Reshaping a minibinder, swap by swap

The target is a conserved protein associated with acetyl-CoA C-acyltransferase, from the TACK group, or possibly one domain of it.

Target sequence: MVLPSVAYWRAKRNYYRMVGSTCRSCGSSFYPPVRICPRCGSRDLEATEMPQGGRIISFTTTNEVGASFRRYRPLTFGLVELDNGAVVLGQLVDFTEEELVPGARVRTVIRKLREDGTDGIIYYGFKFAPER

Starting binder: HRDDLIEALVALQQRFEEDGNPDLAQMVYVLKELIKSDDDPELRRRQYRVMRQFFRFLMEEAPDSISRESRSAFRKFKRLLKKQ

All structures and binding effects here are model predictions, and experiments might show something different.

Before p.Gln47Met and p.Pro63Asp go on the order sheet, do they hurt the starting binder?

Result: No, they are predicted to be essentially neutral. Methionine in binder helix 3 rests against target Leu79 as glutamine did, and loop position 63 only gives up a faint touch on target Arg10. The starting binder remains the best design so far.

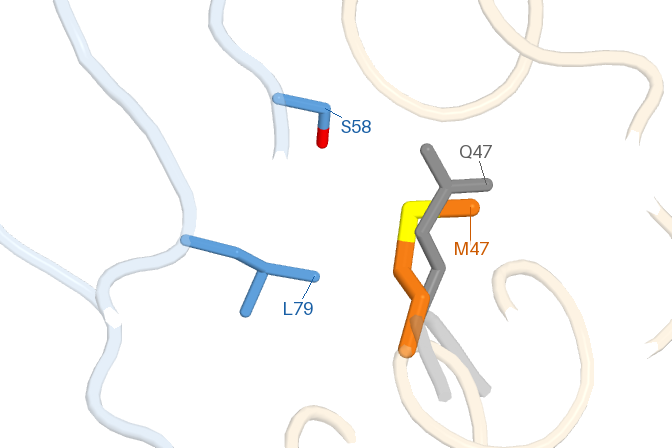
Here is p.Gln47Met by target Ser58 and Leu79, with the old side chain gray, the new one orange and target residues blue. Throughout, dashed lines are the polar contacts of just the one model drawn; the description keeps to bonds found in a majority of the models.

Should p.Leu43Phe with p.Glu61Gly be avoided?

Result: Yes, predicted binding drops. The bulkier phenylalanine moves from target Ser58 to Ile57, while glycine, also in binder helix 3, only grazes the target and may loosen that helix. Either could be responsible, and neither is kept.

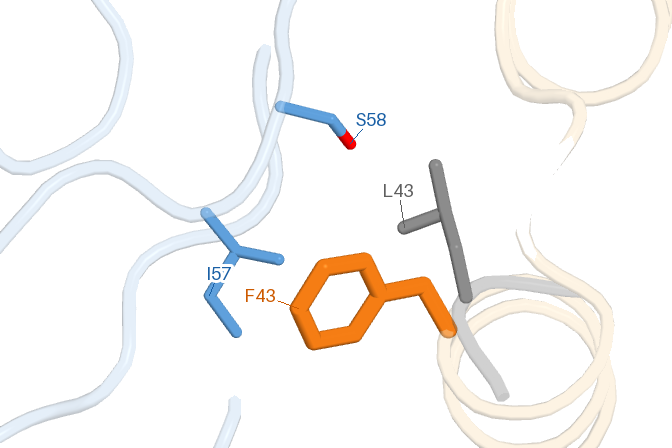
The p.Leu43Phe swap appears with target Ile57 and Ser58.

Are p.Val30Ile and p.Glu33Lys likely to hurt the interaction?

Result: No, they are predicted to help. In binder helix 2, isoleucine brings a larger hydrophobic side chain to target Phe77. Lysine keeps glutamate's contact with target Thr60, reaches Thr62 and hydrogen-bonds to the Thr61 backbone. Both plausibly improve the fit, and this mutant becomes the best design so far.

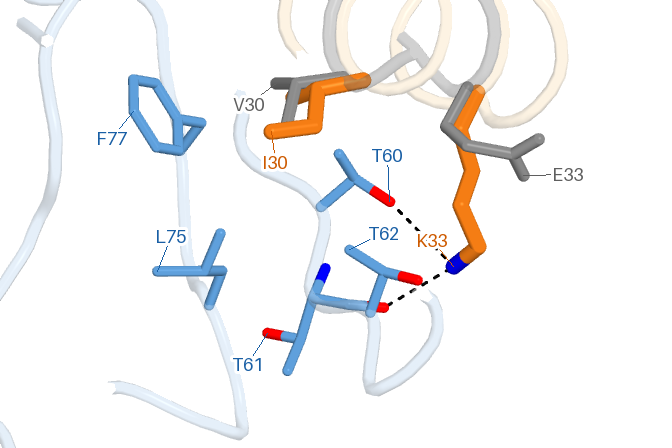
The p.Val30Ile and p.Glu33Lys swaps appear with target Thr60, Thr61, Thr62 and Phe77.

Does p.Gln53Met with p.Ala62Ser favour or disfavour binding?

Result: Neither, the model suggests. Glutamine in binder helix 3 only skimmed the target, whereas methionine settles against target Phe30 and Val34. The loop serine just brushes target Ala7. The added hydrophobic contact brings no clear gain, so both swaps are dropped.

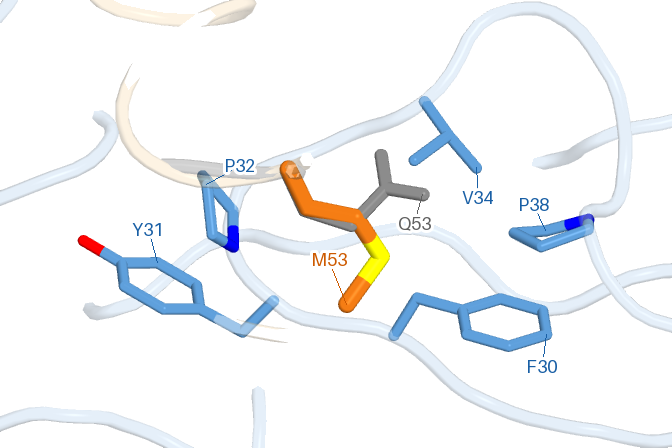
This view shows p.Gln53Met with target Phe30, Pro32 and Val34.

Before we order p.Gln26Arg and p.Ala62Gly, do they hurt binding?

Result: Yes, modelled binding suffers. In binder helix 2, Gln26 hydrogen-bonds to the backbone of target Glu64 and Gly66. Arginine abandons those bonds for the target's Arg73 backbone and lies against Leu3, Phe69, Tyr72 and Leu75. The shorter amide may suit this loop better, though the flexible glycine could also contribute. Neither stays.

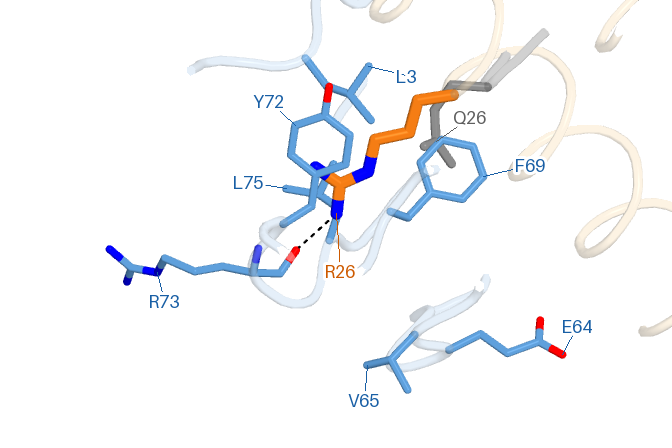
The p.Gln26Arg swap is drawn with target Glu64, Phe69, Tyr72 and Arg73.

Should we steer clear of p.Phe57Tyr with p.Asp64Ser?

Result: Not necessarily; the prediction is neutral. Tyrosine in binder helix 3 retains the ring's contacts with target Asn14, Pro32 and Pro33, adding Ala11 and a hydrogen bond to Asn14. That bond may merely replace one to water. Loop position 64 stays unengaged, and the pair is set aside.

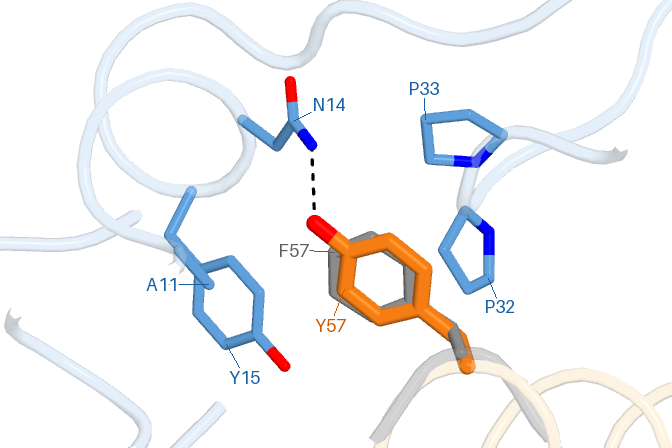
Here p.Phe57Tyr appears with target Ala11, Asn14, Pro32 and Pro33.

Could you tell me whether p.Asp23Ala and p.Glu60Arg would weaken the interaction?

Result: They should actually strengthen it, by the model's estimate. Alanine in binder helix 2 sacrifices a hydrogen bond to target Ser68 and a salt bridge to Arg114, but keeps Phe69 and gains Pro4. Binder Leu24 now meets target Tyr8 and Trp9, so closer hydrophobic packing may be the benefit. Arg60 in helix 3 puts a positive charge near target Arg35, hardly an obvious advantage. Both swaps carry forward.

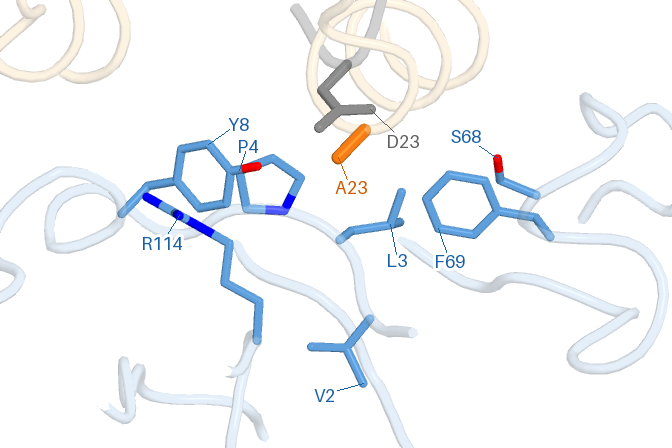
The p.Asp23Ala swap is shown with target Pro4, Ser68, Phe69 and Arg114.

Which way do p.Gln26Ile and p.Gln47Glu push binding?

Result: They strongly disfavour it in the prediction. Isoleucine cannot make glutamine's side-chain hydrogen bonds to the target backbone, and retains only target Phe69. Glutamate stays on target Leu79 but loses a hydrogen bond to Ser58, and the binder shifts. The lost bonds are a plausible cause, and neither swap is kept.

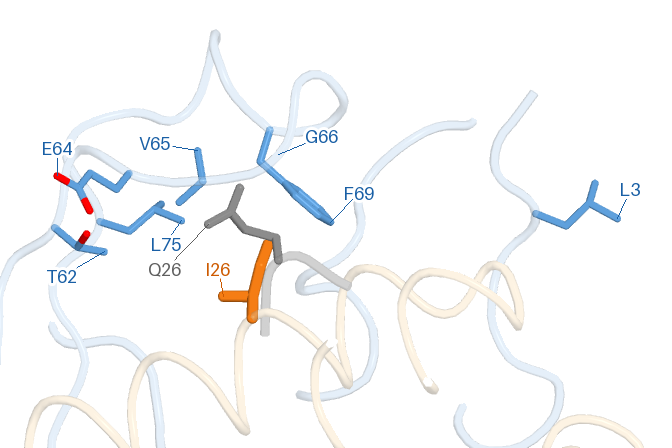
This close-up shows p.Gln26Ile with target Glu64, Val65, Gly66 and Phe69.

Before p.Tyr29Ile and p.Leu58Glu join the order, do they cost any affinity?

Result: No, predicted affinity improves. Isoleucine in binder helix 2 still touches target Glu64, without tyrosine's hydrogen bond. In helix 3, leucine lay against target Trp9, while glutamate accepts hydrogen bonds from target Ser5 and Tyr15. Those hydroxyls suit a carboxylate, but the binder also repositions, bringing its Met27 onto target Leu89, so the credit is uncertain. This is now the best design so far.

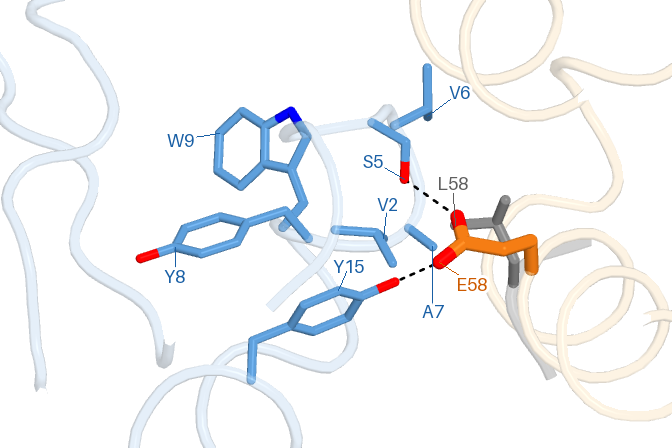
The p.Leu58Glu swap appears with target Ser5, Trp9 and Tyr15.

Is p.Ile29Tyr with p.Phe54Tyr something to avoid?

Result: Not especially; computed binding barely changes. Tyr29 regains its hydrogen bond to target Glu64 and touches Thr62. In binder helix 3, Tyr54 keeps phenylalanine's contact with target Leu89 and adds Val2. Neither is adopted, but the tie hints that the previous gain did not depend on Ile29.

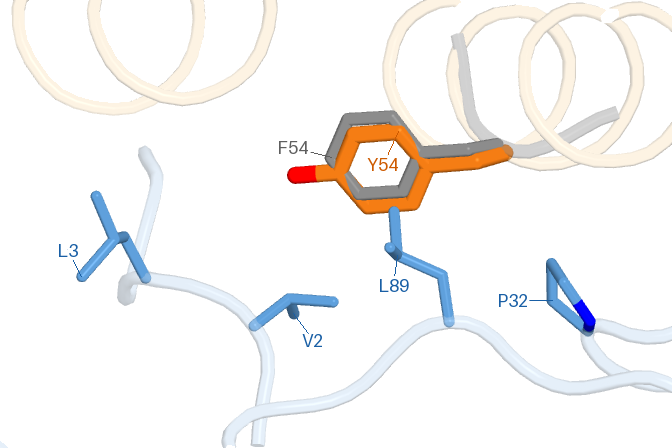
Here is p.Phe54Tyr with target Val2 and Leu89.

Would p.Ile29Trp with p.Phe54Tyr harm the interaction?

Result: Yes, the model expects it to. Tryptophan touches target Thr62 as well as Glu64, but binder Gln26 loses its bond to the Glu64 backbone, and Tyr54 leaves target Leu89 for Pro32. Only position 29 differs from the previous mutant, which points to tryptophan, perhaps through its bulk. The pair is discarded.

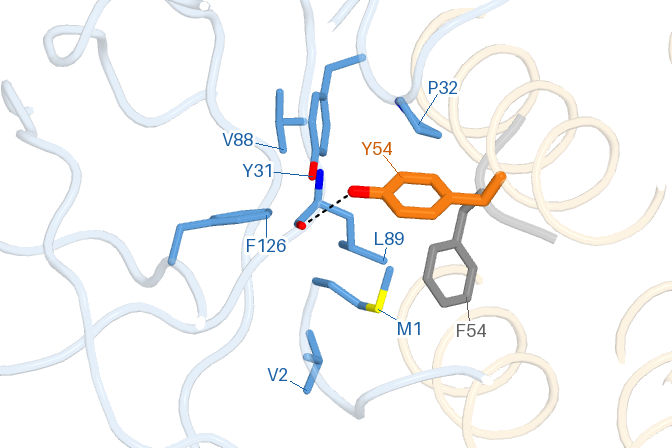
The p.Phe54Tyr swap is drawn with target Pro32 and Leu89.

Do p.Leu34Gln and p.Phe54Met work for or against binding?

Result: Against, according to the prediction. Leu34 in binder helix 2 covered target Ser58, Phe59 and Thr60, where polar glutamine finds no lasting contact. Methionine moves from target Leu89 to Pro32. Both changes seem to thin the hydrophobic packing, and neither is retained.

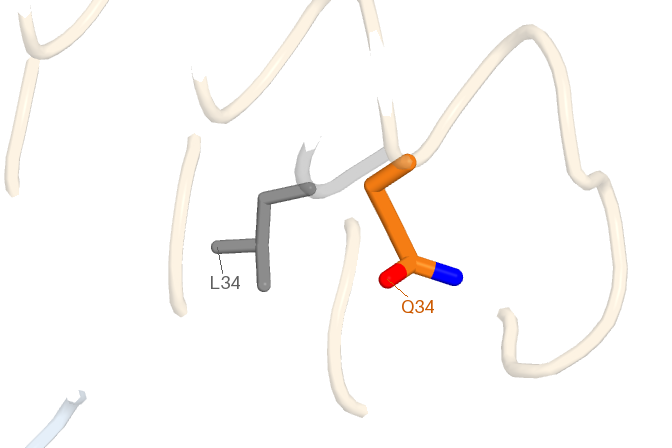
For p.Leu34Gln, the old binder is laid onto the new pose, with no target residue near enough to draw.

If I order p.Pro22Tyr with p.Phe77Leu, will binding suffer?

Result: No, the predicted effect is about nil. Proline in binder helix 2 rested on target Ser68, while tyrosine only grazes Ser68 and Phe69. Binder position 77, in helix 4, has no stable target contact with either side chain. Both look peripheral and are left unchanged.

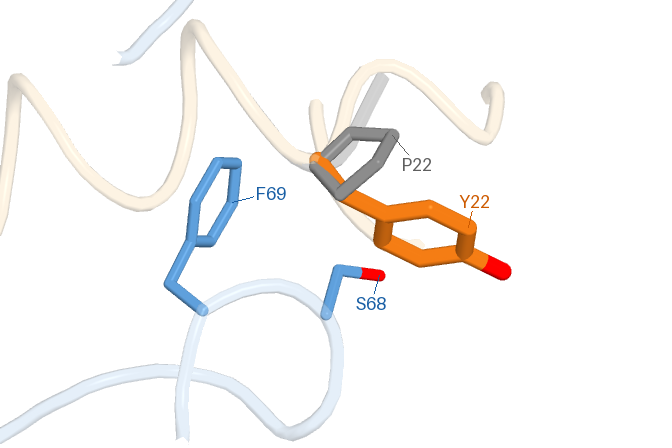
This view shows p.Pro22Tyr with target Ser68 and Phe69.

Should p.Gln53Ile with p.Phe54Tyr be ruled out?

Result: Not necessarily; modelled binding holds level. Isoleucine engages target Phe30, Pro32, Val34 and Pro38 where glutamine hardly reached, but Tyr54 slips off target Leu89. The effects might cancel, although methionine at 53 also brought no clear gain. The best design so far stands.

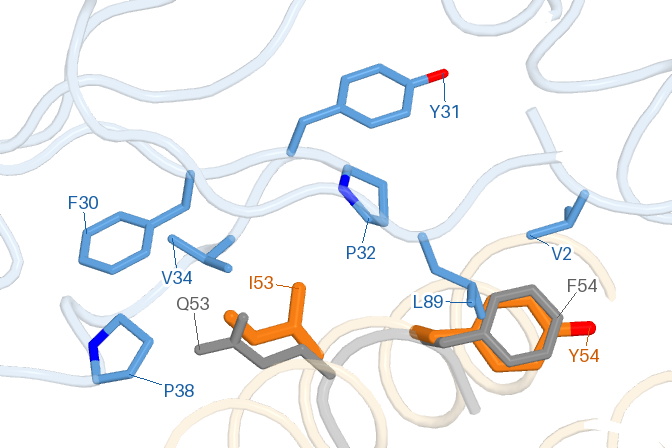
The p.Gln53Ile and p.Phe54Tyr swaps appear with target Phe30, Pro32, Val34 and Leu89.

Might p.Ile29Val and p.Arg60Glu hurt the interaction?

Result: No, it is predicted to stay much the same. Valine still touches target Glu64. Glutamate loses arginine's contact with target Arg35 and its hydrogen bond to the Pro33 backbone, which binder Arg56 takes over. Arg60 therefore looks dispensable, hinting that Ala23 mattered more in their shared gain. Neither swap is adopted.

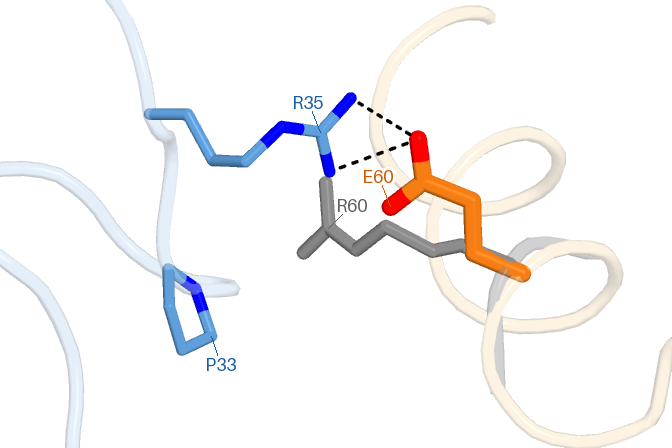
Here p.Arg60Glu appears with target Pro33 and Arg35.

Does p.Phe54Gln with p.Pro63Gly favour binding or disfavour it?

Result: It sharply disfavours predicted binding. Glutamine loses the ring's contact with target Leu89, and binder Met27 comes away from target Phe77 and Leu89. Position 63 has no steady contact either way, so losing the aromatic ring is the likelier cause, though glycine could loosen the binder's loop. Both are dropped.

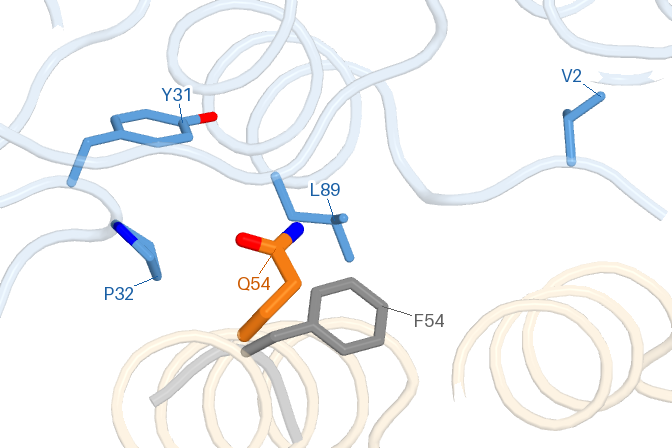
The p.Phe54Gln swap is shown with target Tyr31, Pro32 and Leu89.

Before p.Met27Gln and p.Glu61Asp are ordered, do they hurt binding?

Result: Yes, predicted binding suffers badly. Met27 in binder helix 2 nestled among target Leu3, Phe77 and Leu89, a hydrophobic patch that polar glutamine scarcely touches. The shorter aspartate trades contact with target Ala7 and Ala11 for a backbone hydrogen bond involving Arg10. Losing methionine probably matters more, though it was not tested alone. Neither is kept.

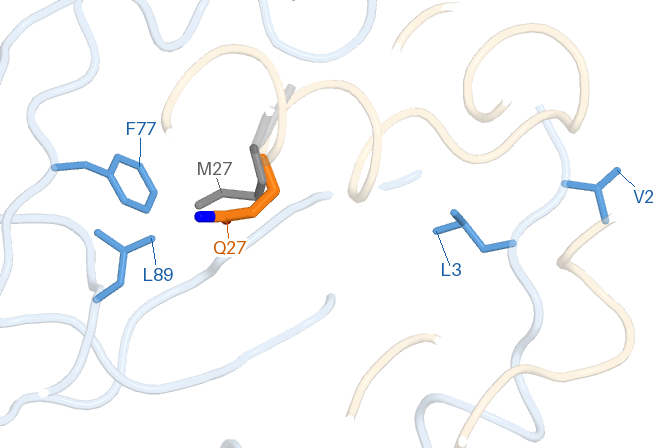
This close-up shows p.Met27Gln with target Leu3, Phe77 and Leu89.

The best design overall carries p.Asp23Ala, p.Tyr29Ile, p.Val30Ile, p.Glu33Lys, p.Leu58Glu and p.Glu60Arg. It is predicted to bind far better than the starting binder, with a confidently modelled interface.

Final binder: HRDDLIEALVALQQRFEEDGNPALAQMVIILKKLIKSDDDPELRRRQYRVMRQFFRFEMREAPDSISRESRSAFRKFKRLLKKQ

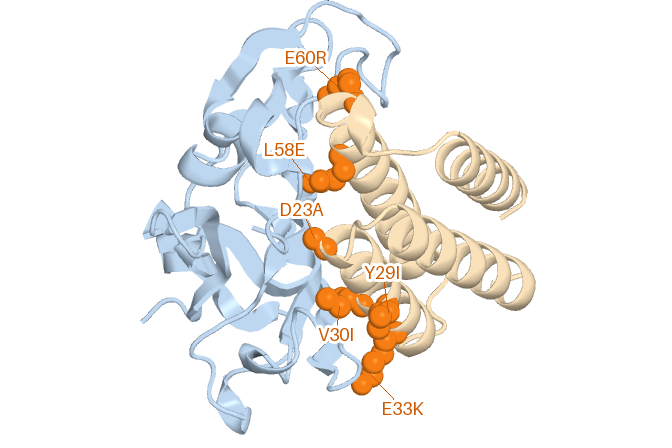
The final complex has the target in pale blue, the binder in pale orange and side chains changed from the start as orange spheres.

So what does this target want? The predictions favour hydrophobic cover for its strands: binder Met27 and Ile30 on target Phe77, binder Met27, Leu31, Val50 and an aromatic residue at 54 around target Leu89, and binder Leu34 across target Ser58 to Thr60. Around that core, they favour a small residue at binder position 23 and polar side chains with well-placed partners: Gln26 for the backbone of target Glu64 and Gly66, Lys33 for the target Thr61 backbone, and Glu58 for target Ser5 and Tyr15.

Binder positions 22, 53 and 60 look tolerant, and 29 accepts isoleucine, valine or tyrosine. The predictions argue against tryptophan at 29, glutamine at 27, 34 or 54, methionine at 54, and replacing Gln26. Every mutant with a new glycine also fared worse. Since the swaps came in pairs, most of these single-position preferences remain inferences.